# Sequence changes in a minibinder against a MarR-type protein

The target was an HTH marR-type domain-containing protein from Bacillota.

Target sequence: MCRPLCQELNLPQTAFDILMFLANNPAYRTASDIVEVRKLKANLVSVNVDRLVREGYLTRQTVDGDRRKVELICTDRASDVISRGQQLQRSFMDQLLAGMDANTRSILNNVVHVMEDNIDNILNSQHTGGQHE

Starting minibinder, 72 residues: KPHSSEKILKGLEIAKKEVKKAETKEEKQEINGAAAILAVGQAVVWQDGGSTDDLEKAFDILAEVKEEANKN

This is the structural model for those sequences.
């Protein structure tokens, strides 16, 4: 569903996803943050960040006092790509959730959290009881 | 609080396995409904800047569950 936009912009899908992650989560600013939060391999993040920098969507800035800490900054060129990506996301979510009011959407979000906890419990039971025998 | 893409996908994989084991149409439809809810959860993660590959995987699994649930 985002593939037509990625193809139009000649961006790998992972590069696009990283750009959207940084735009939507300004508290996370480094490649390390992307690796930790998105659970992606460091080399995959590095390749896609390099692509985003080369294409002019990100810049790298070192932090005084820690030459290994490099912050990733979305550029003005990225604004249009980010806005178009957000529009695609809103359109898809509006279609997916059509007919649901805000209260119903909130209940649905809560249901998903309950199911995540239940899934975690199922998987822990498999670790604790079943797999070690 | 943010949703976990990994846990949602693991739940969808469980649903995919369980729908094939289910013996009644009622069981299959319940599993299909749970899978649909999880796929919506993945869409929420995706809107927050999550993985498009994970979203596509989630909806591919949902399609498999739905197809199995509708076979009888």
């Amino acid at each position: 569903m985002c593939r037509p936009l990625c193809q139009e912009l000649n961006l790998p899908q992972t590069a696009f996803d990283i750009l959207m992650f940084l735009a939507n989560n300004p508290a996370y600013r480094t490649a390390s943050d992307i690796v930790e939060v998105r659970k992606l391999k460091a080399n995959l993040v590095s390749v896609n960040v390099d692509r985003l920098v080369r294409e002019g969507y990100l810049t790298r800035q070192t932090v005084d006092g820690d030459r290994r800490k490099v912050e990733l900054i979305c550029t003005d060129r990225a604004s249009d790509v980010i806005s178009r990506g957000q529009q695609l996301q809103r359109s898809f979510m509006d279609q997916l959730l059509a007919g649901m009011d805000a209260n119903t959407r909130s209940i649905l979000n809560n249901v998903v959290h309950v199911m995540e906890d239940n899934i975690d419990n199922i998987l822990n039971s498999q670790h604790t009881g079943g797999q070690h025998e | 609080k943010p949703h976990s893409s990994e846990k949602i996908l693991k739940g969808l994989e469980i649903a995919k396995k369980e729908v094939k084991k289910a013996e009644t149409k009622e069981e299959k439809q319940e599993i299909n409904g749970a899978a649909a809810i999880l796929a919506v959860g993945q869409a929420v993660v995706w809107q927050d800047g999550g993985s498009t590959d994970d979203l596509e995987k989630a909806f591919d699994i949902l399609a498999e569950v739905k197809e199995e649930a509708n076979k009888n």

All structures and mutational effects were computational predictions, not measurements.

## The junction of binder helices 2 and 3

Following D48L/L55Y/E56D, the complex showed greatly impaired predicted binding relative to the starting design. Each mutated position kept its target partners: N25 for the backbone at 48, M1 and F92 for 55, and R3 for 56. Elsewhere, binder I37 lost target L108 and binder F59 lost target L96. The bulkier tyrosine may have disturbed nearby hydrophobic packing, although its effect was not isolated.

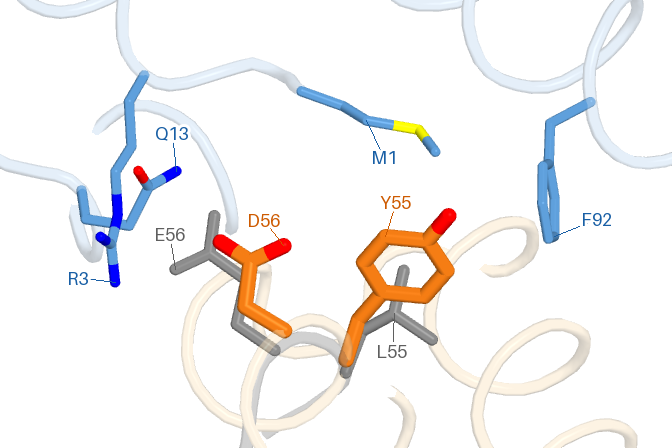
E56D and L55Y near target M1, R3, Q13 and F92, with old side chains in gray, new ones in orange and target residues in blue. These views use one predicted model apiece and draw its polar contacts as dashes; the text counts only contacts that most of the models share.

For W46Q/Q47L/L55I, the computed verdict was a large loss. Binder W46 had lain against target M1, C2, Q89 and F92, with Q47 and L55 covering adjoining surface. The variant could not be placed reliably, so its contacts were unknown. Replacing the broad indole ring with a polar amide was one plausible cause.

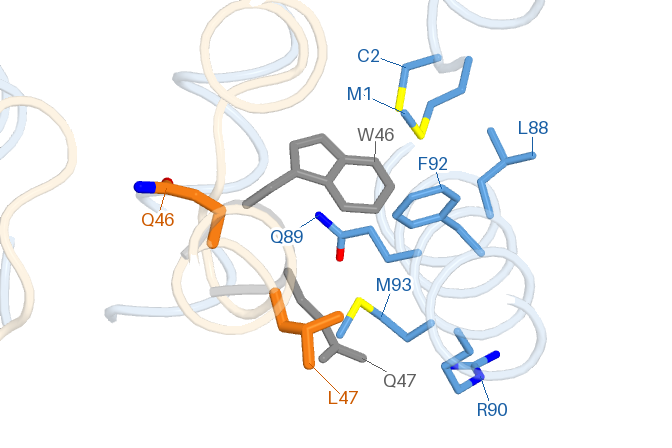
W46Q and Q47L near target M1, C2, Q89, F92 and M93, with the variant superimposed on the earlier design's pose.

## The binder's N-terminus and the flanking helices

The H3L/V44L/D53E variant, set against the starting design, was predicted to be a roughly equivalent binder and was not kept. Leucine at 3 still met target V112 and H113 but lacked the histidine's hydrogen bonds, and binder K1 and I8 lost packing. E53 gave up the salt bridge to target R3, while L44 settled against target M93, possibly offsetting these losses.

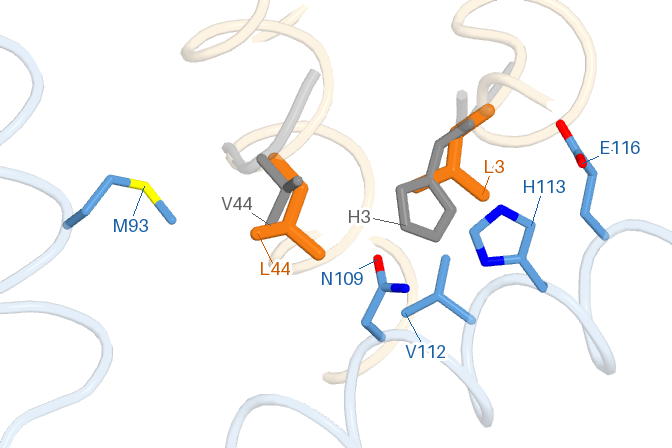
H3L and V44L with target M93, N109, V112, H113 and E116.

Modelled engagement of the target by the P2V/A34R variant waned. Both positions only grazed the target before and after mutation. However, binder K1 lost its hold on target H113, and binder H3 lost its hydrogen bond to target N109 while gaining contact with target K39. This suggested an unfavorable shift of the binder's N-terminus.

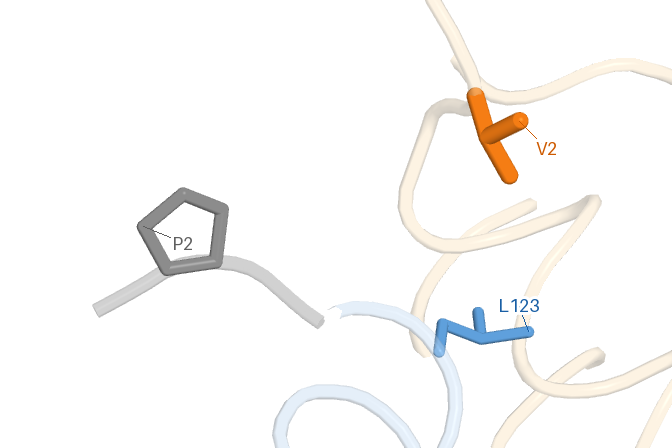
P2V and target L123, with the old binder superimposed on the new pose.

With S4L/L38R, the binder was predicted to grip the target far worse. Binder L38, on helix 2, had rested against target M115 and I119, whereas the arginine formed a salt bridge with target E116. Binder positions 1, 3 and 4 also lost hydrogen bonds. The new charge pair apparently could not replace these bonds and the nonpolar packing.

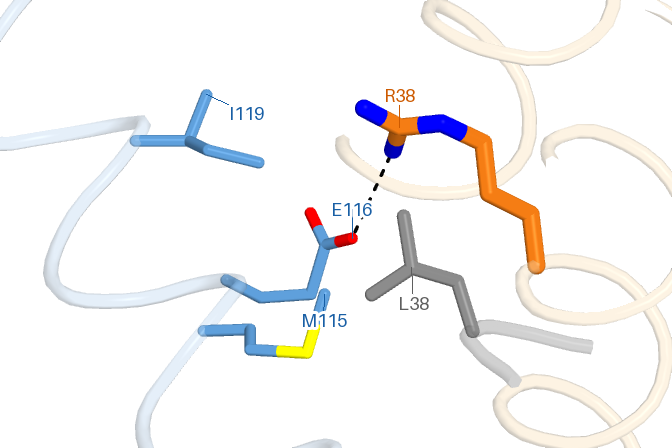
L38R with target M115, E116 and I119.

Following S51A/E56N, predicted binding was essentially unchanged, and the starting design remained the best so far. Position 51 stayed at the margin of target D17 and R38. Asparagine at 56 removed a salt bridge to target R3, and binder Q47 lost its backbone hydrogen bond to target N24, suggesting that neither interaction was essential.

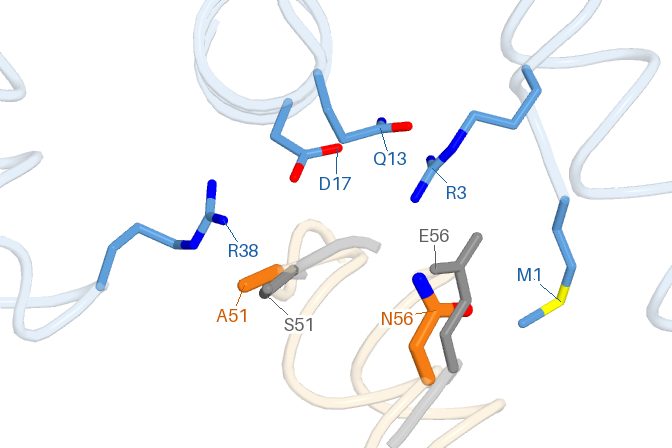
E56N and S51A with target M1, R3, Q13, D17 and R38.

For L38F/V40L/F59R, the prediction was a large loss, with no dependable binding arrangement. All three original side chains had met hydrophobic target residues: L38 at M115 and I119, V40 at L96 and L108, and F59 at F92 and L96. Placing a charge on this surface, or crowding it with larger side chains, could have been responsible.

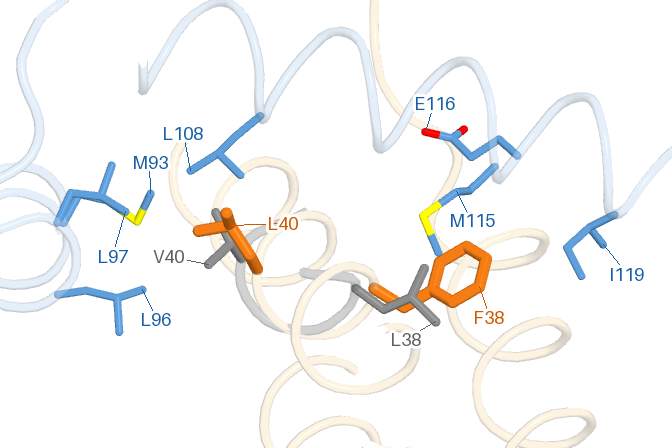
V40L and L38F with target L96, L108, M115 and I119.

The H3F/E56D variant, compared with the starting design, was predicted to be a stronger binder, and both mutations were carried forward. F3 lay against target N109, V112, H113 and E116, as histidine had, but without the hydrogen bonds. D56 preserved the salt bridge to target R3, while binder I8 drew away from target V112 and E116. A more hydrophobic ring may have suited this helical surface, although the two mutations were not tested separately.

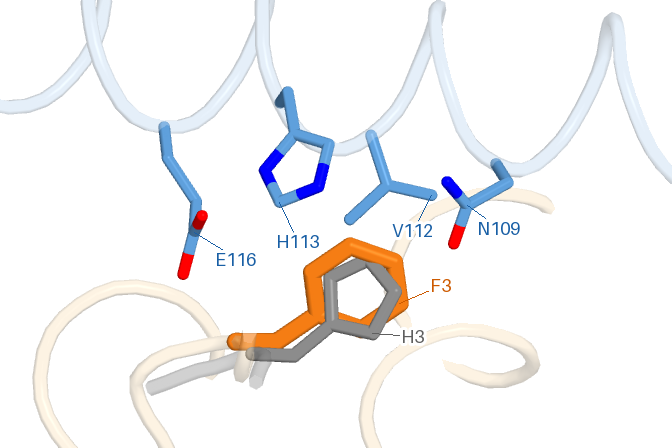
H3F with target N109, V112, H113 and E116.

## Binder helix 2 and the target's hydrophobic surface

Predicted engagement by the A43N/Q47R variant fell sharply from that of the best design so far. Binder A43 and Q47 had both contacted target M93, and the Q47 backbone had bonded to target N24. No reliable complex emerged. A larger polar group and a positive charge may have fitted poorly around the methionine.

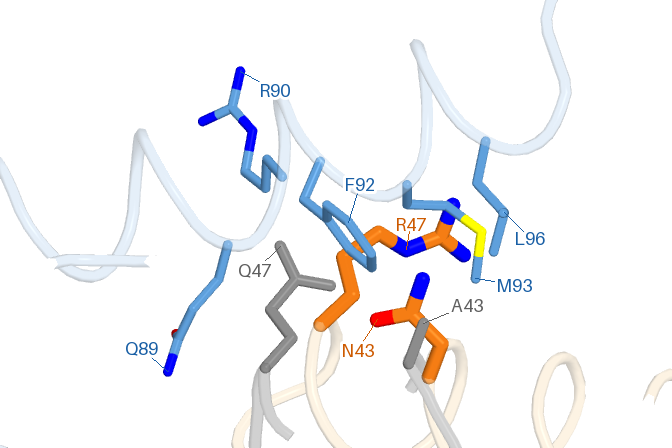
Q47R and A43N with target Q89, R90, F92, M93 and L96.

With I14T/I37R, the binder was expected to hold the target far less well. Binder I14 had contacted target L123, and I37 had nestled among target L108, V111 and M115. The variant's placement was uncertain, but burying arginine among those nonpolar residues would probably have been costly, and threonine offered less hydrophobic surface than isoleucine.

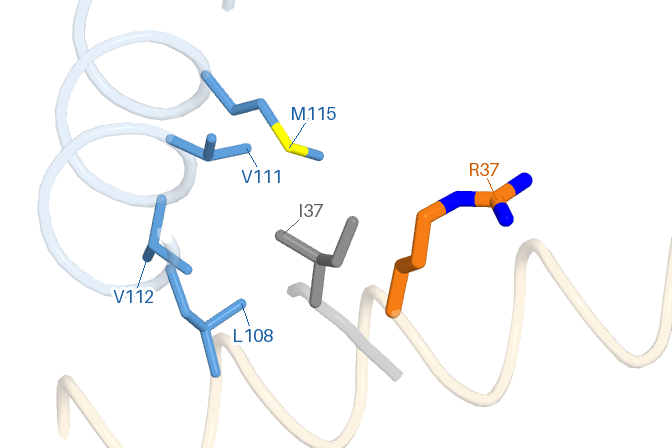
I37R with target L108, V111, V112 and M115.

Following K10I/E18R/V40Y, the complex showed improved predicted binding, and all three mutations joined the best design so far. Where V40 had touched target L96 and L108, tyrosine reached L97, L108, N109 and V112 and hydrogen-bonded to N109. I10 kept the contact with target L123, and position 18 made no consistent contact in either form. The tyrosine's reach and polar tip therefore offered the likeliest, though unproven, explanation. The gain came even though binder L38 lost target I119 and both salt bridges to target R3 disappeared.

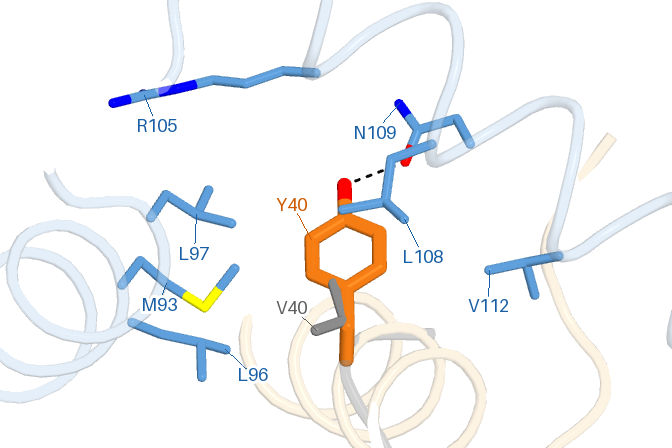
V40Y with target L96, L97, L108, N109 and V112.

For L38P/W46F/D56S, the modelled result was a large loss, and the binder's position could not be established. Binder L38 had contacted target M115 and W46 had spanned target M1, C2, Q89 and F92, whereas D56 had been peripheral. Proline may have distorted helix 2, and phenylalanine may have been too small to replace tryptophan.

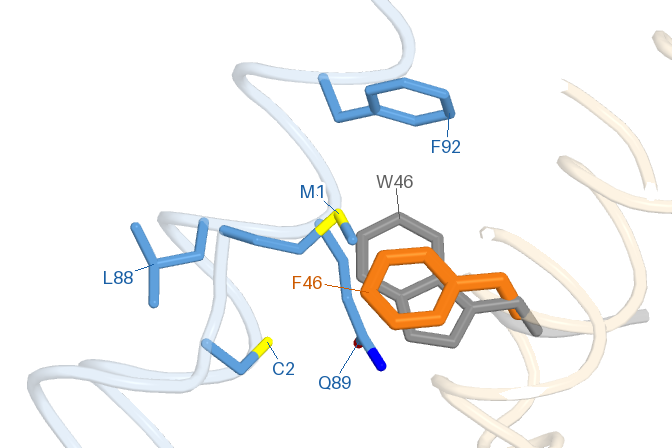
W46F with target M1, C2, L88, Q89 and F92.

The I8L/I37V variant, set against the best design so far, was a comparable binder in the prediction and was not retained. Position 8 still only brushed target V112 and E116. V37 kept target L108 and M115 and exchanged V111 for V112, while binder W46 gained target L88. Position 37 thus appeared to tolerate a smaller hydrophobic side chain.

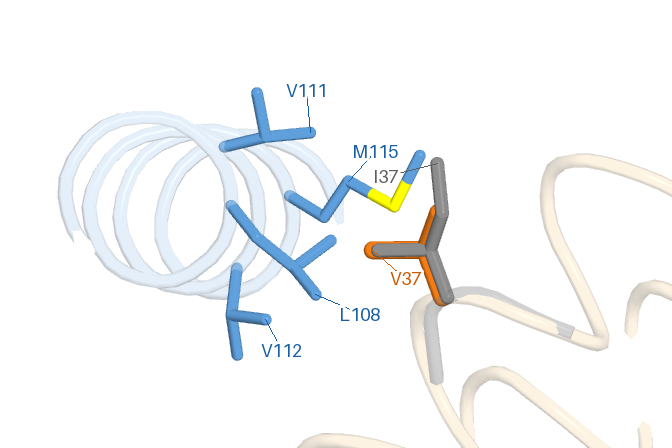
I37V with target L108, V111, V112 and M115.

## Binder helix 3 and its surroundings

Computed engagement by the V44L/G50L/F59Q variant dropped steeply. L44 gained packing against target M93 and L50 against target R38, but Q59 lost the phenylalanine's contacts with target F92 and L96. Because V44L had appeared in a neutral variant, the likelier causes were removal of the aromatic ring or of a glycine that may have helped the loop turn.

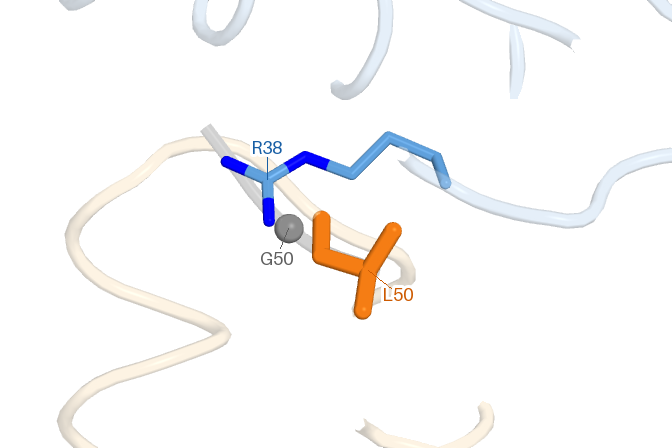
G50L with target R38.

With Y40D/D48E/F59Y, the binder's predicted grip was much weaker. D40 touched only target L96, forfeiting the tyrosine's broad packing and hydrogen bond. E48 lost the backbone bond to target N25, and Y59 kept target F92 but not L96. A short, charged side chain at 40 probably suited the leucine-rich surface poorly, though all three mutations could have contributed.

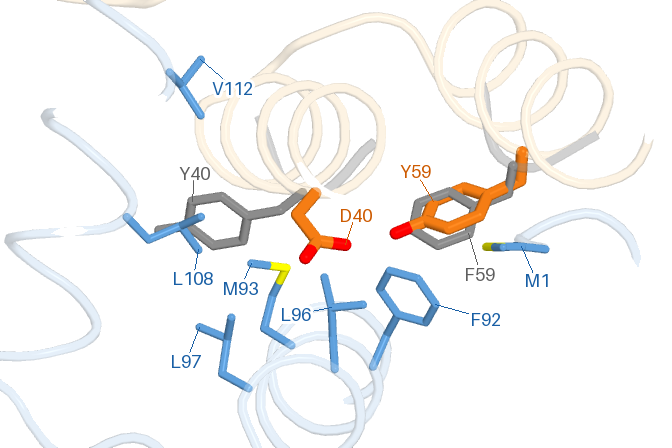
Y40D and F59Y with target F92, L96, L97, L108 and V112.

Following E23K/N32L/D56E, modelled binding stayed about the same, and the mutations were not adopted. Positions 23 and 32 had no stable target contact before or after. Binder E56 and D53 regained salt bridges to target R3, while I37 lost target L108. Charge pairing with R3 again seemed to matter little.

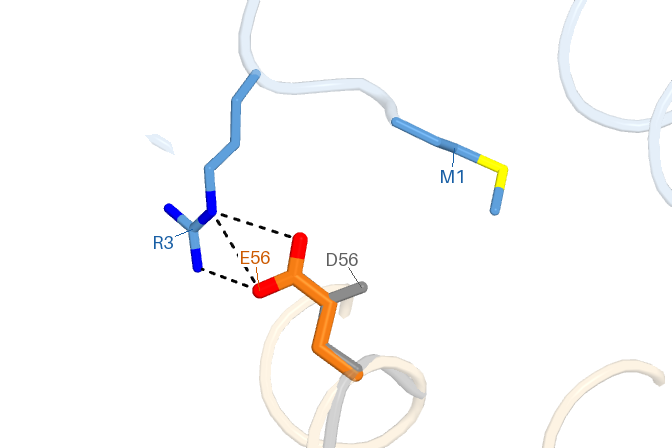
D56E with target M1 and R3.

## The interface as a whole

The best design overall carried H3F/K10I/E18R/V40Y/E56D. It was predicted to bind better than the starting design, and its interface was modelled with confidence.

Final sequence: KPFSSEKILIGLEIAKKRVKKAETKEEKQEINGAAAILAYGQAVVWQDGGSTDDLDKAFDILAEVKEEANKN

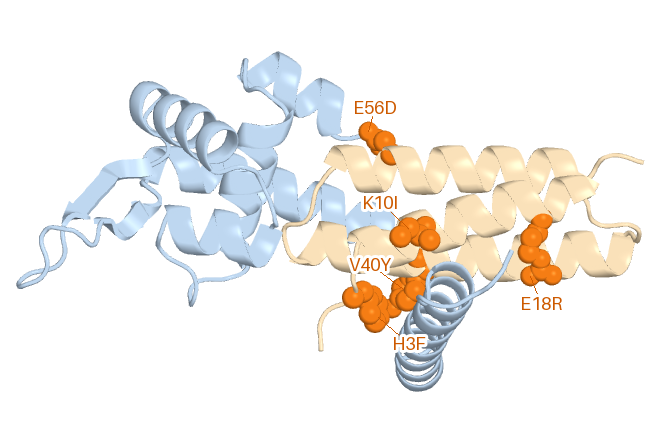
The final complex, with the target in pale blue, the binder in pale orange and side chains that differ from the start as orange spheres.

The predictions favored hydrophobic coverage of the target's helical surface from F92 to L123. Since mutations were always combined, the preferences at single positions remained inferences. Both gains included a new aromatic side chain on the binder: phenylalanine at 3, against target V112 and H113, and tyrosine at 40, reaching target L97, L108 and N109. The favored binder also kept isoleucine or valine at 37, leucine at 38, a small alanine at 43, tryptophan at 46, leucine at 55 and phenylalanine at 59. Hydrogen bonds bordered this packing, from the backbone of binder residues 47–49 to target N24, N25 and R38, and from binder T52 to target Q13 and D17.

The predictions disfavored variants that put a charge at binder positions 37, 38, 40 or 59, made 43 or 59 more polar, shrank W46, replaced Q47, D48 or G50, or introduced proline into helix 2. Salt bridges to target R3 appeared dispensable, so the predictions favored preserving the aromatic and aliphatic core over adding charge pairs at its edge.